Q: The target is a bacterial ferredoxin, with this sequence: MADKTKRLPDNVAGKYYVDEGCIGCNLCVNTAPTVFAMNADEKAYVKKQPEPGELQDVQAALESCPVSAIGDDGT

The starting binder is a nanobody: QLQLVESGGGLVQAGGSMRLSCAASGFTDYIVIGWHRQAPGKQRELVAKIYYTITYYDDSVKGRFTISRDNTKNTVYLQMNSLKVEDTAVYYCAAFAFDNGRLHKYWGQGTQVTVSS

The two are predicted to dock like this:
């Protein structure tokens, strides 16, 4: 489970975030490219909080993250 | 076409061990595979998942359960040691695979694990 106290600083504030456990596998960016991006340290982050039409892909990214580094309890 | 077939469930005494198997067919090279469980009256919860050599465990099972993969058999295992009554649940295999550029989740049928005191 992701830890909101360890969220990466690049995340746009909101419900969804990537925490320090991210291993840089790029799966979430491939799954929801309008929401996630990679930073200079090869960690994913939330570049934009999702619109309602993006929630299915964001949820798939959250559930498929191999290390469960994506959370939805950030607000 | 992705198929997940679970096996290995049954009855076991508390403190005992059990090994679950999830045979996968039709897999692409890029799949996250894992185990979930649902106890009576509870929501389905993640137990463990594996992606290549990367593993993740729920805190409730760390140190007791081990997920592993045999690529030659396209099979994922869950070795469950030091079983507790609270581990009683239906255990589901789940996999994520891309289909036409989108990530889809696939479920197995579930296998009952009952831990008696």
């Amino acid at each position: 489970m992701a830890d909101k106290t360890k969220r990466l600083p690049d995340n746009v504030a909101g419900k969804y975030y990537v925490d320090e456990g991210c291993i840089g596998c790029n799966l979430c960016v491939n799954t929801a490219p309008t929401v996630f991006a990679m930073n200079a340290d090869e960690k994913a982050y939330v570049k934009k909080q999702p619109e309602p039409g993006e929630l299915q892909d964001v949820q798939a990214a959250l559930e498929s993250c191999p290390v469960s580094a994506i959370g939805d309890d950030g607000t | 076409q992705l198929q997940l077939v679970e096996s290995g469930g049954g009855l076991v005494q508390a403190g005992g061990s059990m090994r679950l198997s999830c045979a996968a067919s039709g897999f692409t090279d890029y799949i996250v595979i894992g185990w979930h469980r649902q106890a009576p009256g509870k929501q389905r919860e993640l137990v463990a998942k594996i992606y290549y050599t990367i593993t993740y465990y729920d805190d409730s099972v760390k140190g007791r359960f081990t997920i592993s993969r045999d690529n030659t058999k396209n099979t994922v295992y869950l070795q469950m040691n030091s079983l507790k009554v609270e581990d009683t649940a239906v255990y589901y295999c789940a996999a994520f695979a891309f289909d036409n550029g989108r990530l889809h989740k696939y479920w197995g049928q579930g296998t009952q694990v009952t831990v008696s005191s």

Where do they meet?

A: All structures and outcomes here are predictions, and none comes from a binding measurement. Residues are numbered sequentially along each chain, without an antibody numbering scheme.

The site spans the target's loop residues I23 and C65 to S68, along with helical residues including L27, T31, D57, E63 and S64. The nanobody's CDR2 faces the loops, and its CDR3 lies against the helices. Each mutant is built from and compared with the reference, the best design so far.

Q: What does I31→E + Y56→D + H104→I do?

A: It ranks far better and becomes the reference. In CDR1, I31 has no lasting contact, whereas E31 rests against target L27. In CDR2, Y56 lies on target V67 and S68 and hydrogen-bonds to the M1 backbone; the smaller D56 trades these for a hydrogen bond to S68. Position 104 in CDR3 stays off the target. Binder V32 also gains contact with target S64, and binder F96 with target A60. A short carboxylate plausibly suits a serine, but no single replacement can take the credit.

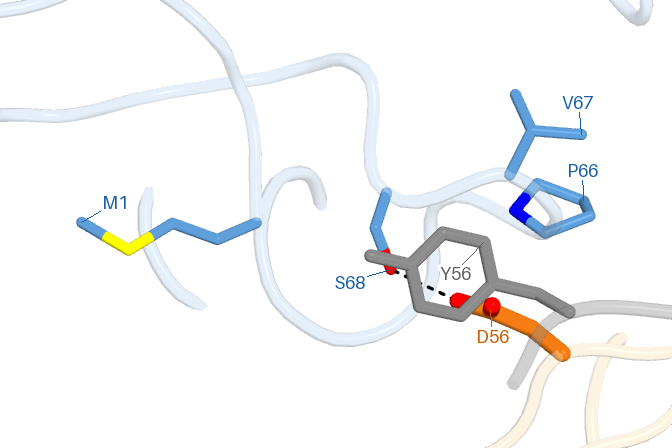
Y56→D is shown by target M1, P66, V67 and S68, with the old side chain gray, the new one orange and the target blue. The close-ups each come from a single predicted structure, whose polar contacts are dashed; the description keeps to bonds found in a majority of the models.

Q: And E31→V + Y51→F + D56→E?

A: This mutant ranks far worse. V31 loses target L27. In CDR2, F51 keeps the tyrosine's contact with target P66 and adds C25, while E56 still hydrogen-bonds to target S68. The lost packing, missing hydroxyl or longer acid could each contribute.

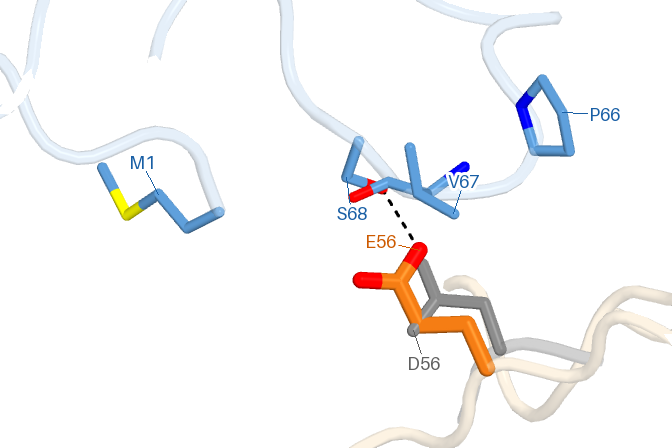
D56→E is shown by target M1, P66, V67 and S68.

Q: What about K49→L alone, in CDR2?

A: It is expected to hurt greatly. K49 hydrogen-bonds to the backbone of target E63 and C65, bonds to S68 and lies against P66. With leucine, no reliable binding arrangement emerges. Leucine's side chain cannot donate hydrogen bonds, which suggests that the lysine's amine anchors this loop.

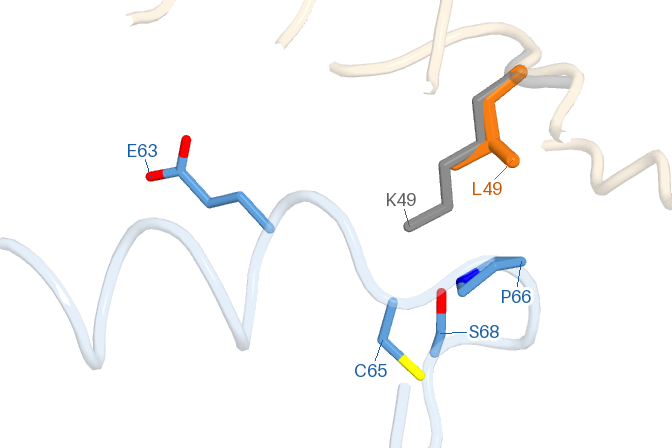
K49→L is overlaid on the reference pose by target E63, C65, P66 and S68.

Q: How does E31→Y + Y51→K fare?

A: A much weaker binder is expected. In the reference, these positions touch target L27 and P66, respectively; the mutant cannot be placed with confidence. Exchanging a ring that lies on proline for a flexible, charged chain may be costly, as may extra bulk at 31.

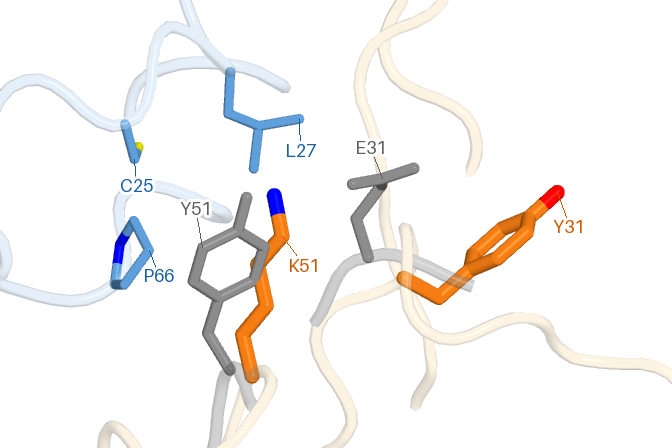
E31→Y + Y51→K is overlaid on the reference pose by target C25, L27 and P66.

Q: What happens with V32→H + D56→H?

A: It ranks far worse. In CDR1, H32 keeps valine's contact with target S64 and adds a hydrogen bond to its backbone, but H56 touches target S68 without aspartate's hydrogen bond. Binder Y51 gains target L27, and binder R102 bonds to target Q56. Meanwhile, binder E31 loses L27, and binder F96 and L103 lose target A60. The new bonds apparently do not repay the disruption.

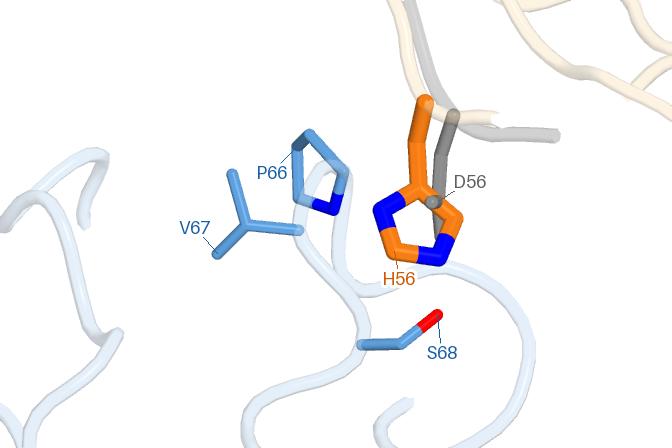
D56→H is shown by target P66, V67 and S68.

Q: And K49→V + D56→N + R102→K?

A: Together they are expected to hurt badly. The original residues supply hydrogen bonds around the target's C65 to S68 loop and, from R102 in CDR3, a salt bridge to target D57. The mutant's placement is too uncertain to assign contacts. Valine, like leucine, removes the amine at 49, though the other replacements may matter too.

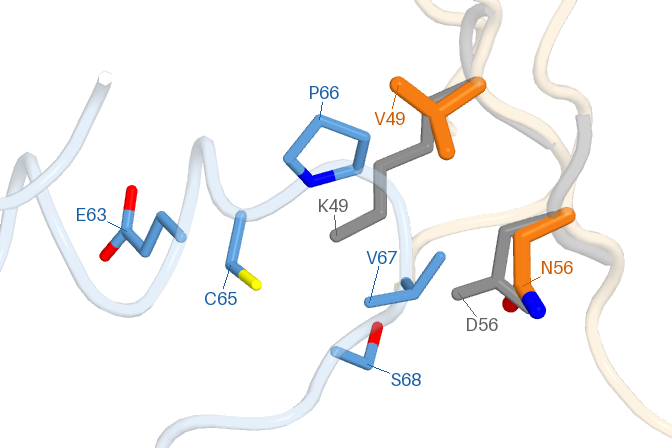
K49→V + D56→N is overlaid on the reference pose by target E63, C65, P66, V67 and S68.

Q: What about Y51→W + F96→T + R102→S?

A: The ranking is far worse, and there is no dependable model of the complex. In the reference, F96 in CDR3 covers target A60, E63 and S64, a stretch that threonine is probably too small to span. Serine lacks the charge that pairs with target D57, and tryptophan may crowd target P66. These effects cannot be separated.

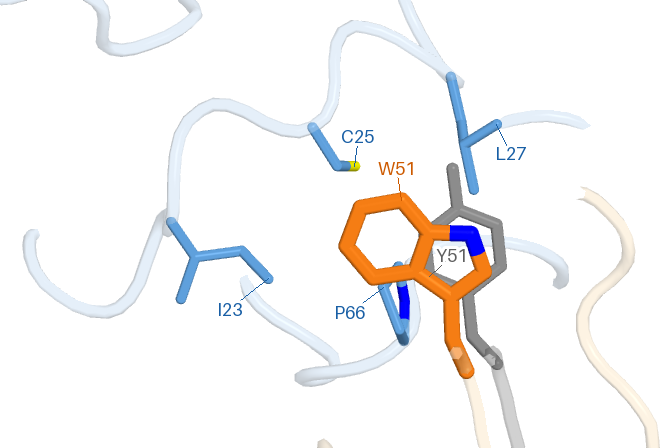
Y51→W is shown by target I23, C25, L27 and P66.

Q: How does K49→N + D56→W + R102→T compare?

A: It is expected to be a far weaker binder. N49 still touches target P66 but loses lysine's hydrogen bonds, and T102 gives up the salt bridge to target D57. W56 spreads over target P66, V67 and S68, bonding to the V67 backbone instead of S68. Binder V32 loses target S64, while binder F96 and L103 lose target A60. Broader packing at 56 seems a poor substitute.

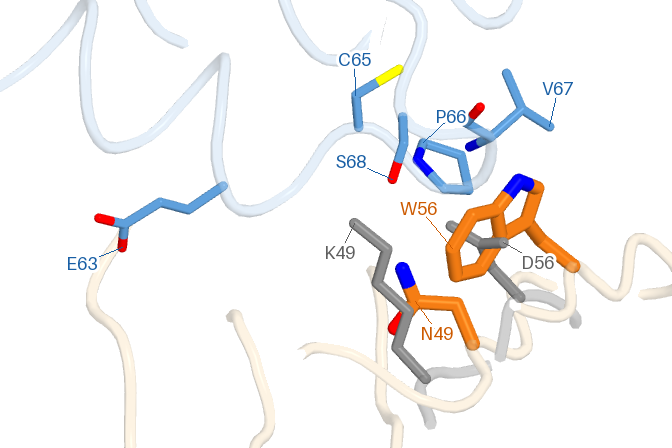
K49→N + D56→W is shown by target E63, C65, P66, V67 and S68.

Q: And K49→D + Y51→V + I54→L, all in CDR2?

A: This one ranks far worse, with no trustworthy pose. Aspartate would bring negative charge to backbone oxygens that accept lysine's hydrogen bonds. The other replacements may disturb the fit of Y51 on target P66 and of I54 on target I23.

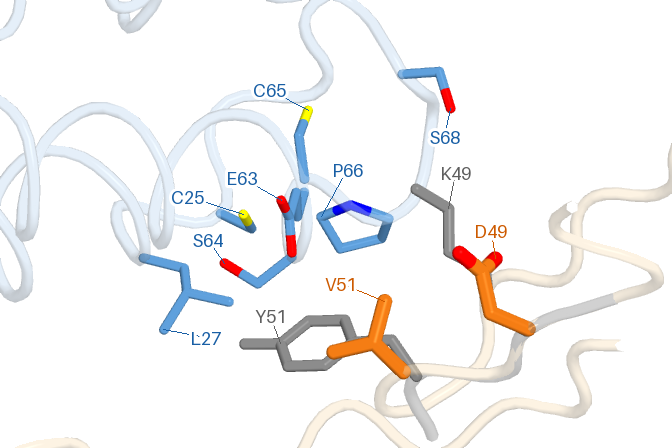
K49→D + Y51→V is overlaid on the reference pose by target C25, L27, E63, S64, C65, P66 and S68.

Q: What does T53→D + I104→Q do?

A: It ranks worse. Neither position, in CDR2 and CDR3 respectively, holds a steady contact before or after, yet binder E31 and F98 both lose target L27. The effect looks indirect, and the contacts do not reveal its cause.

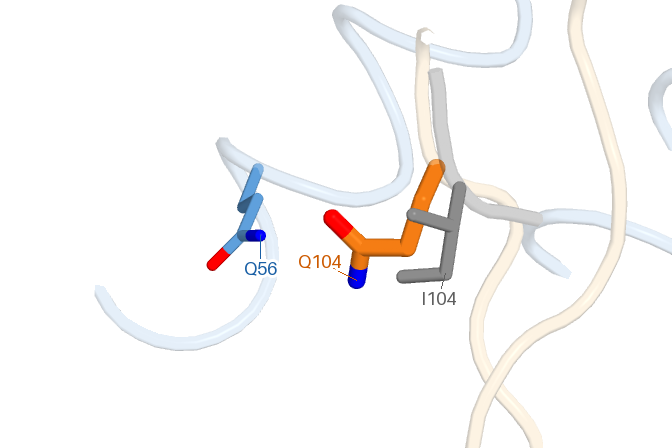
I104→Q is shown by target Q56.

Q: What about Y51→V by itself?

A: That is expected to hurt a great deal. Valine still touches target P66, but binder E31 loses target L27, binder I54 loses target I23, and binder F98 loses target N30. The tyrosine may therefore support the surrounding interface in a way that a short, branched side chain cannot.

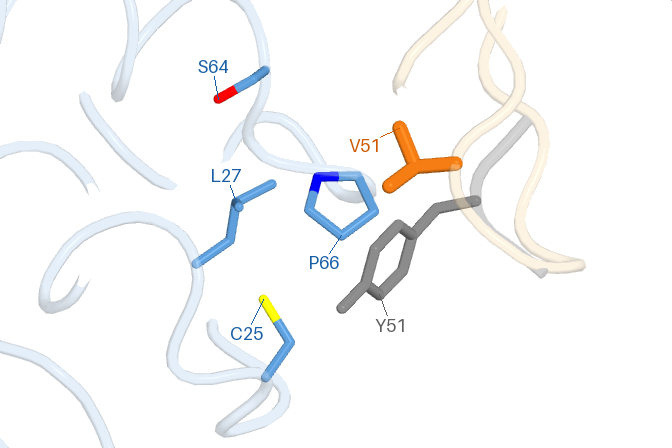
Y51→V is shown by target C25, L27, S64 and P66.

Q: And F98→I, in CDR3?

A: The mutant ranks far worse. F98 lies across target L27, N30 and T31, while isoleucine makes no lasting contact. Binder Y51 picks up L27, but binder E31 loses it and binder L103 loses target A60. Hydrophobicity alone seems insufficient without a ring's reach and flat face.

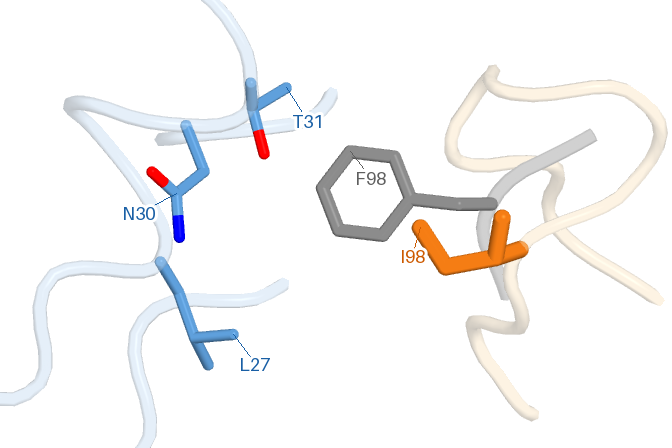
F98→I is shown by target L27, N30 and T31.

Q: How does Y30→I + I33→M, in CDR1, fare?

A: It ranks better, and both replacements enter the reference. Neither position touches the target steadily before or after, and binder F96 loses target A60, so the contacts do not explain the gain. A change in how CDR1 settles is one possibility.

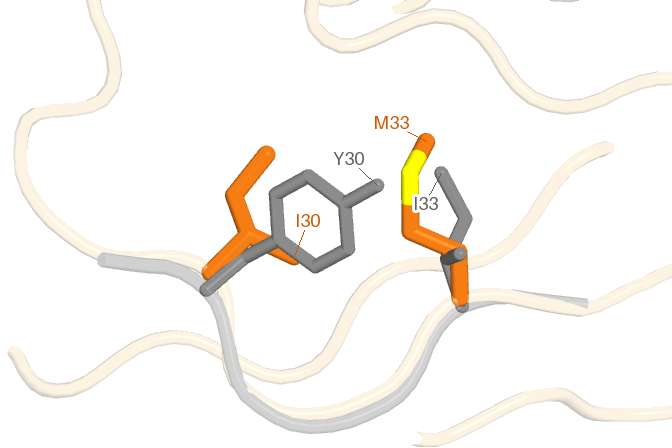
Y30→I + I33→M is shown with no target residue near enough to draw.

Q: What happens with E31→G + T55→V?

A: A far weaker binder is expected. G31 loses target L27, and V55 in CDR2 loses threonine's glancing contact with target P66. Binder Y51 loses target C25, although binder F96 regains target A60. Glycine may also loosen CDR1, but its share is unknown.

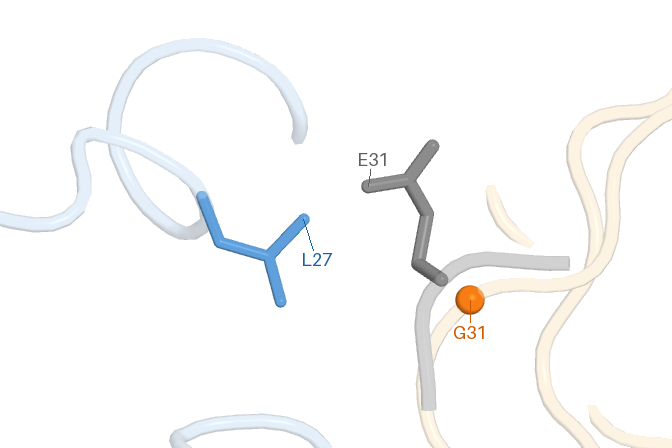
E31→G is shown by target L27.

Q: And F98→W?

A: It is expected to help, and this mutant becomes the reference. Phenylalanine at this stage touches target L27 and N30; tryptophan keeps only N30, while binder F96 regains target A60. Taken with the isoleucine result, this suggests that position 98 favors an aromatic ring, with the larger one perhaps seating CDR3 better.

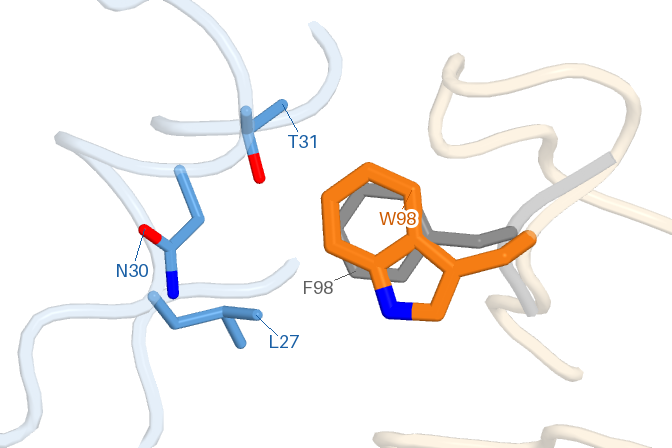
F98→W is shown by target L27, N30 and T31.

Q: What about E31→R + L103→P?

A: It ranks far worse. R31 only grazes target L27, where glutamate packs. In CDR3, P103 keeps leucine's contact with target T31 and adds A60 and S64. Binder Y51 and W98 gain target L27, and W98 also reaches S64. However, binder V32, I54 and F96 lose target S64, P66 and A60, respectively. Charge reversal or proline's backbone constraint could outweigh the added contacts.

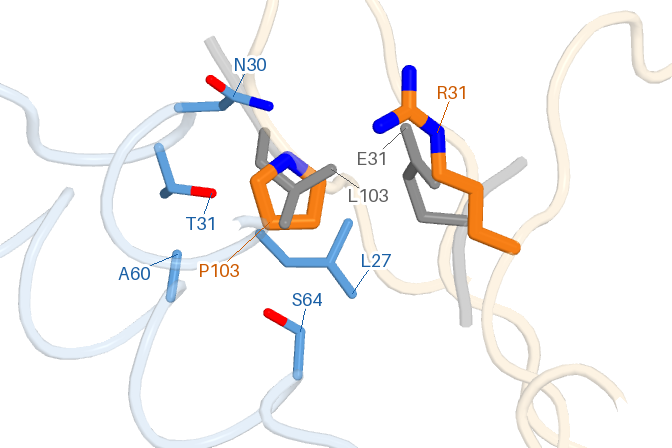
E31→R + L103→P is shown by target L27, N30, T31, A60 and S64.

Q: Which design ranks best overall?

A: The one carrying Y30→I + I31→E + I33→M + Y56→D + F98→W + H104→I. It ranks far better than the start, and its interface is predicted with confidence.

Its sequence is: QLQLVESGGGLVQAGGSMRLSCAASGFTDIEVMGWHRQAPGKQRELVAKIYYTITDYDDSVKGRFTISRDNTKNTVYLQMNSLKVEDTAVYYCAAFAWDNGRLIKYWGQGTQVTVSS

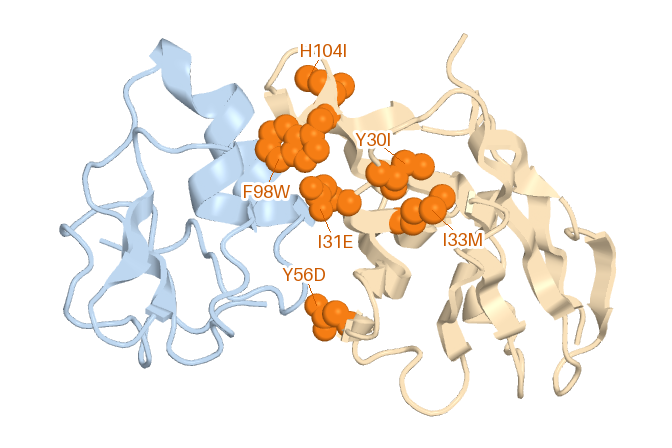
The whole complex is shown with the target pale blue, the binder pale orange and side chains that differ from the start as orange spheres.

Q: What does this target want from a binder?

A: The clearest evidence comes from single replacements. The predictions favor lysine at binder position 49, donating hydrogen bonds to target E63, C65 and S68; tyrosine at 51, against target P66; and an aromatic ring at 98, preferably tryptophan, against target N30.

With less certainty, because they change only in combination, they favor E31 on target L27, V32 on target S64, I54 on target I23 and P66, D56 bonding to target S68, F96 along the helix bearing target A60, and L103 on target T31. Binder R102 and K105 pair with the acidic target D57 and E63, though K105 is never varied. Binder I30 and M33 are favored as a pair despite lacking steady contacts.

The predictions argue against removing the amine at 49, putting small aliphatic side chains at 51 or 98, and adding contacts at the expense of the surrounding packing and hydrogen bonds.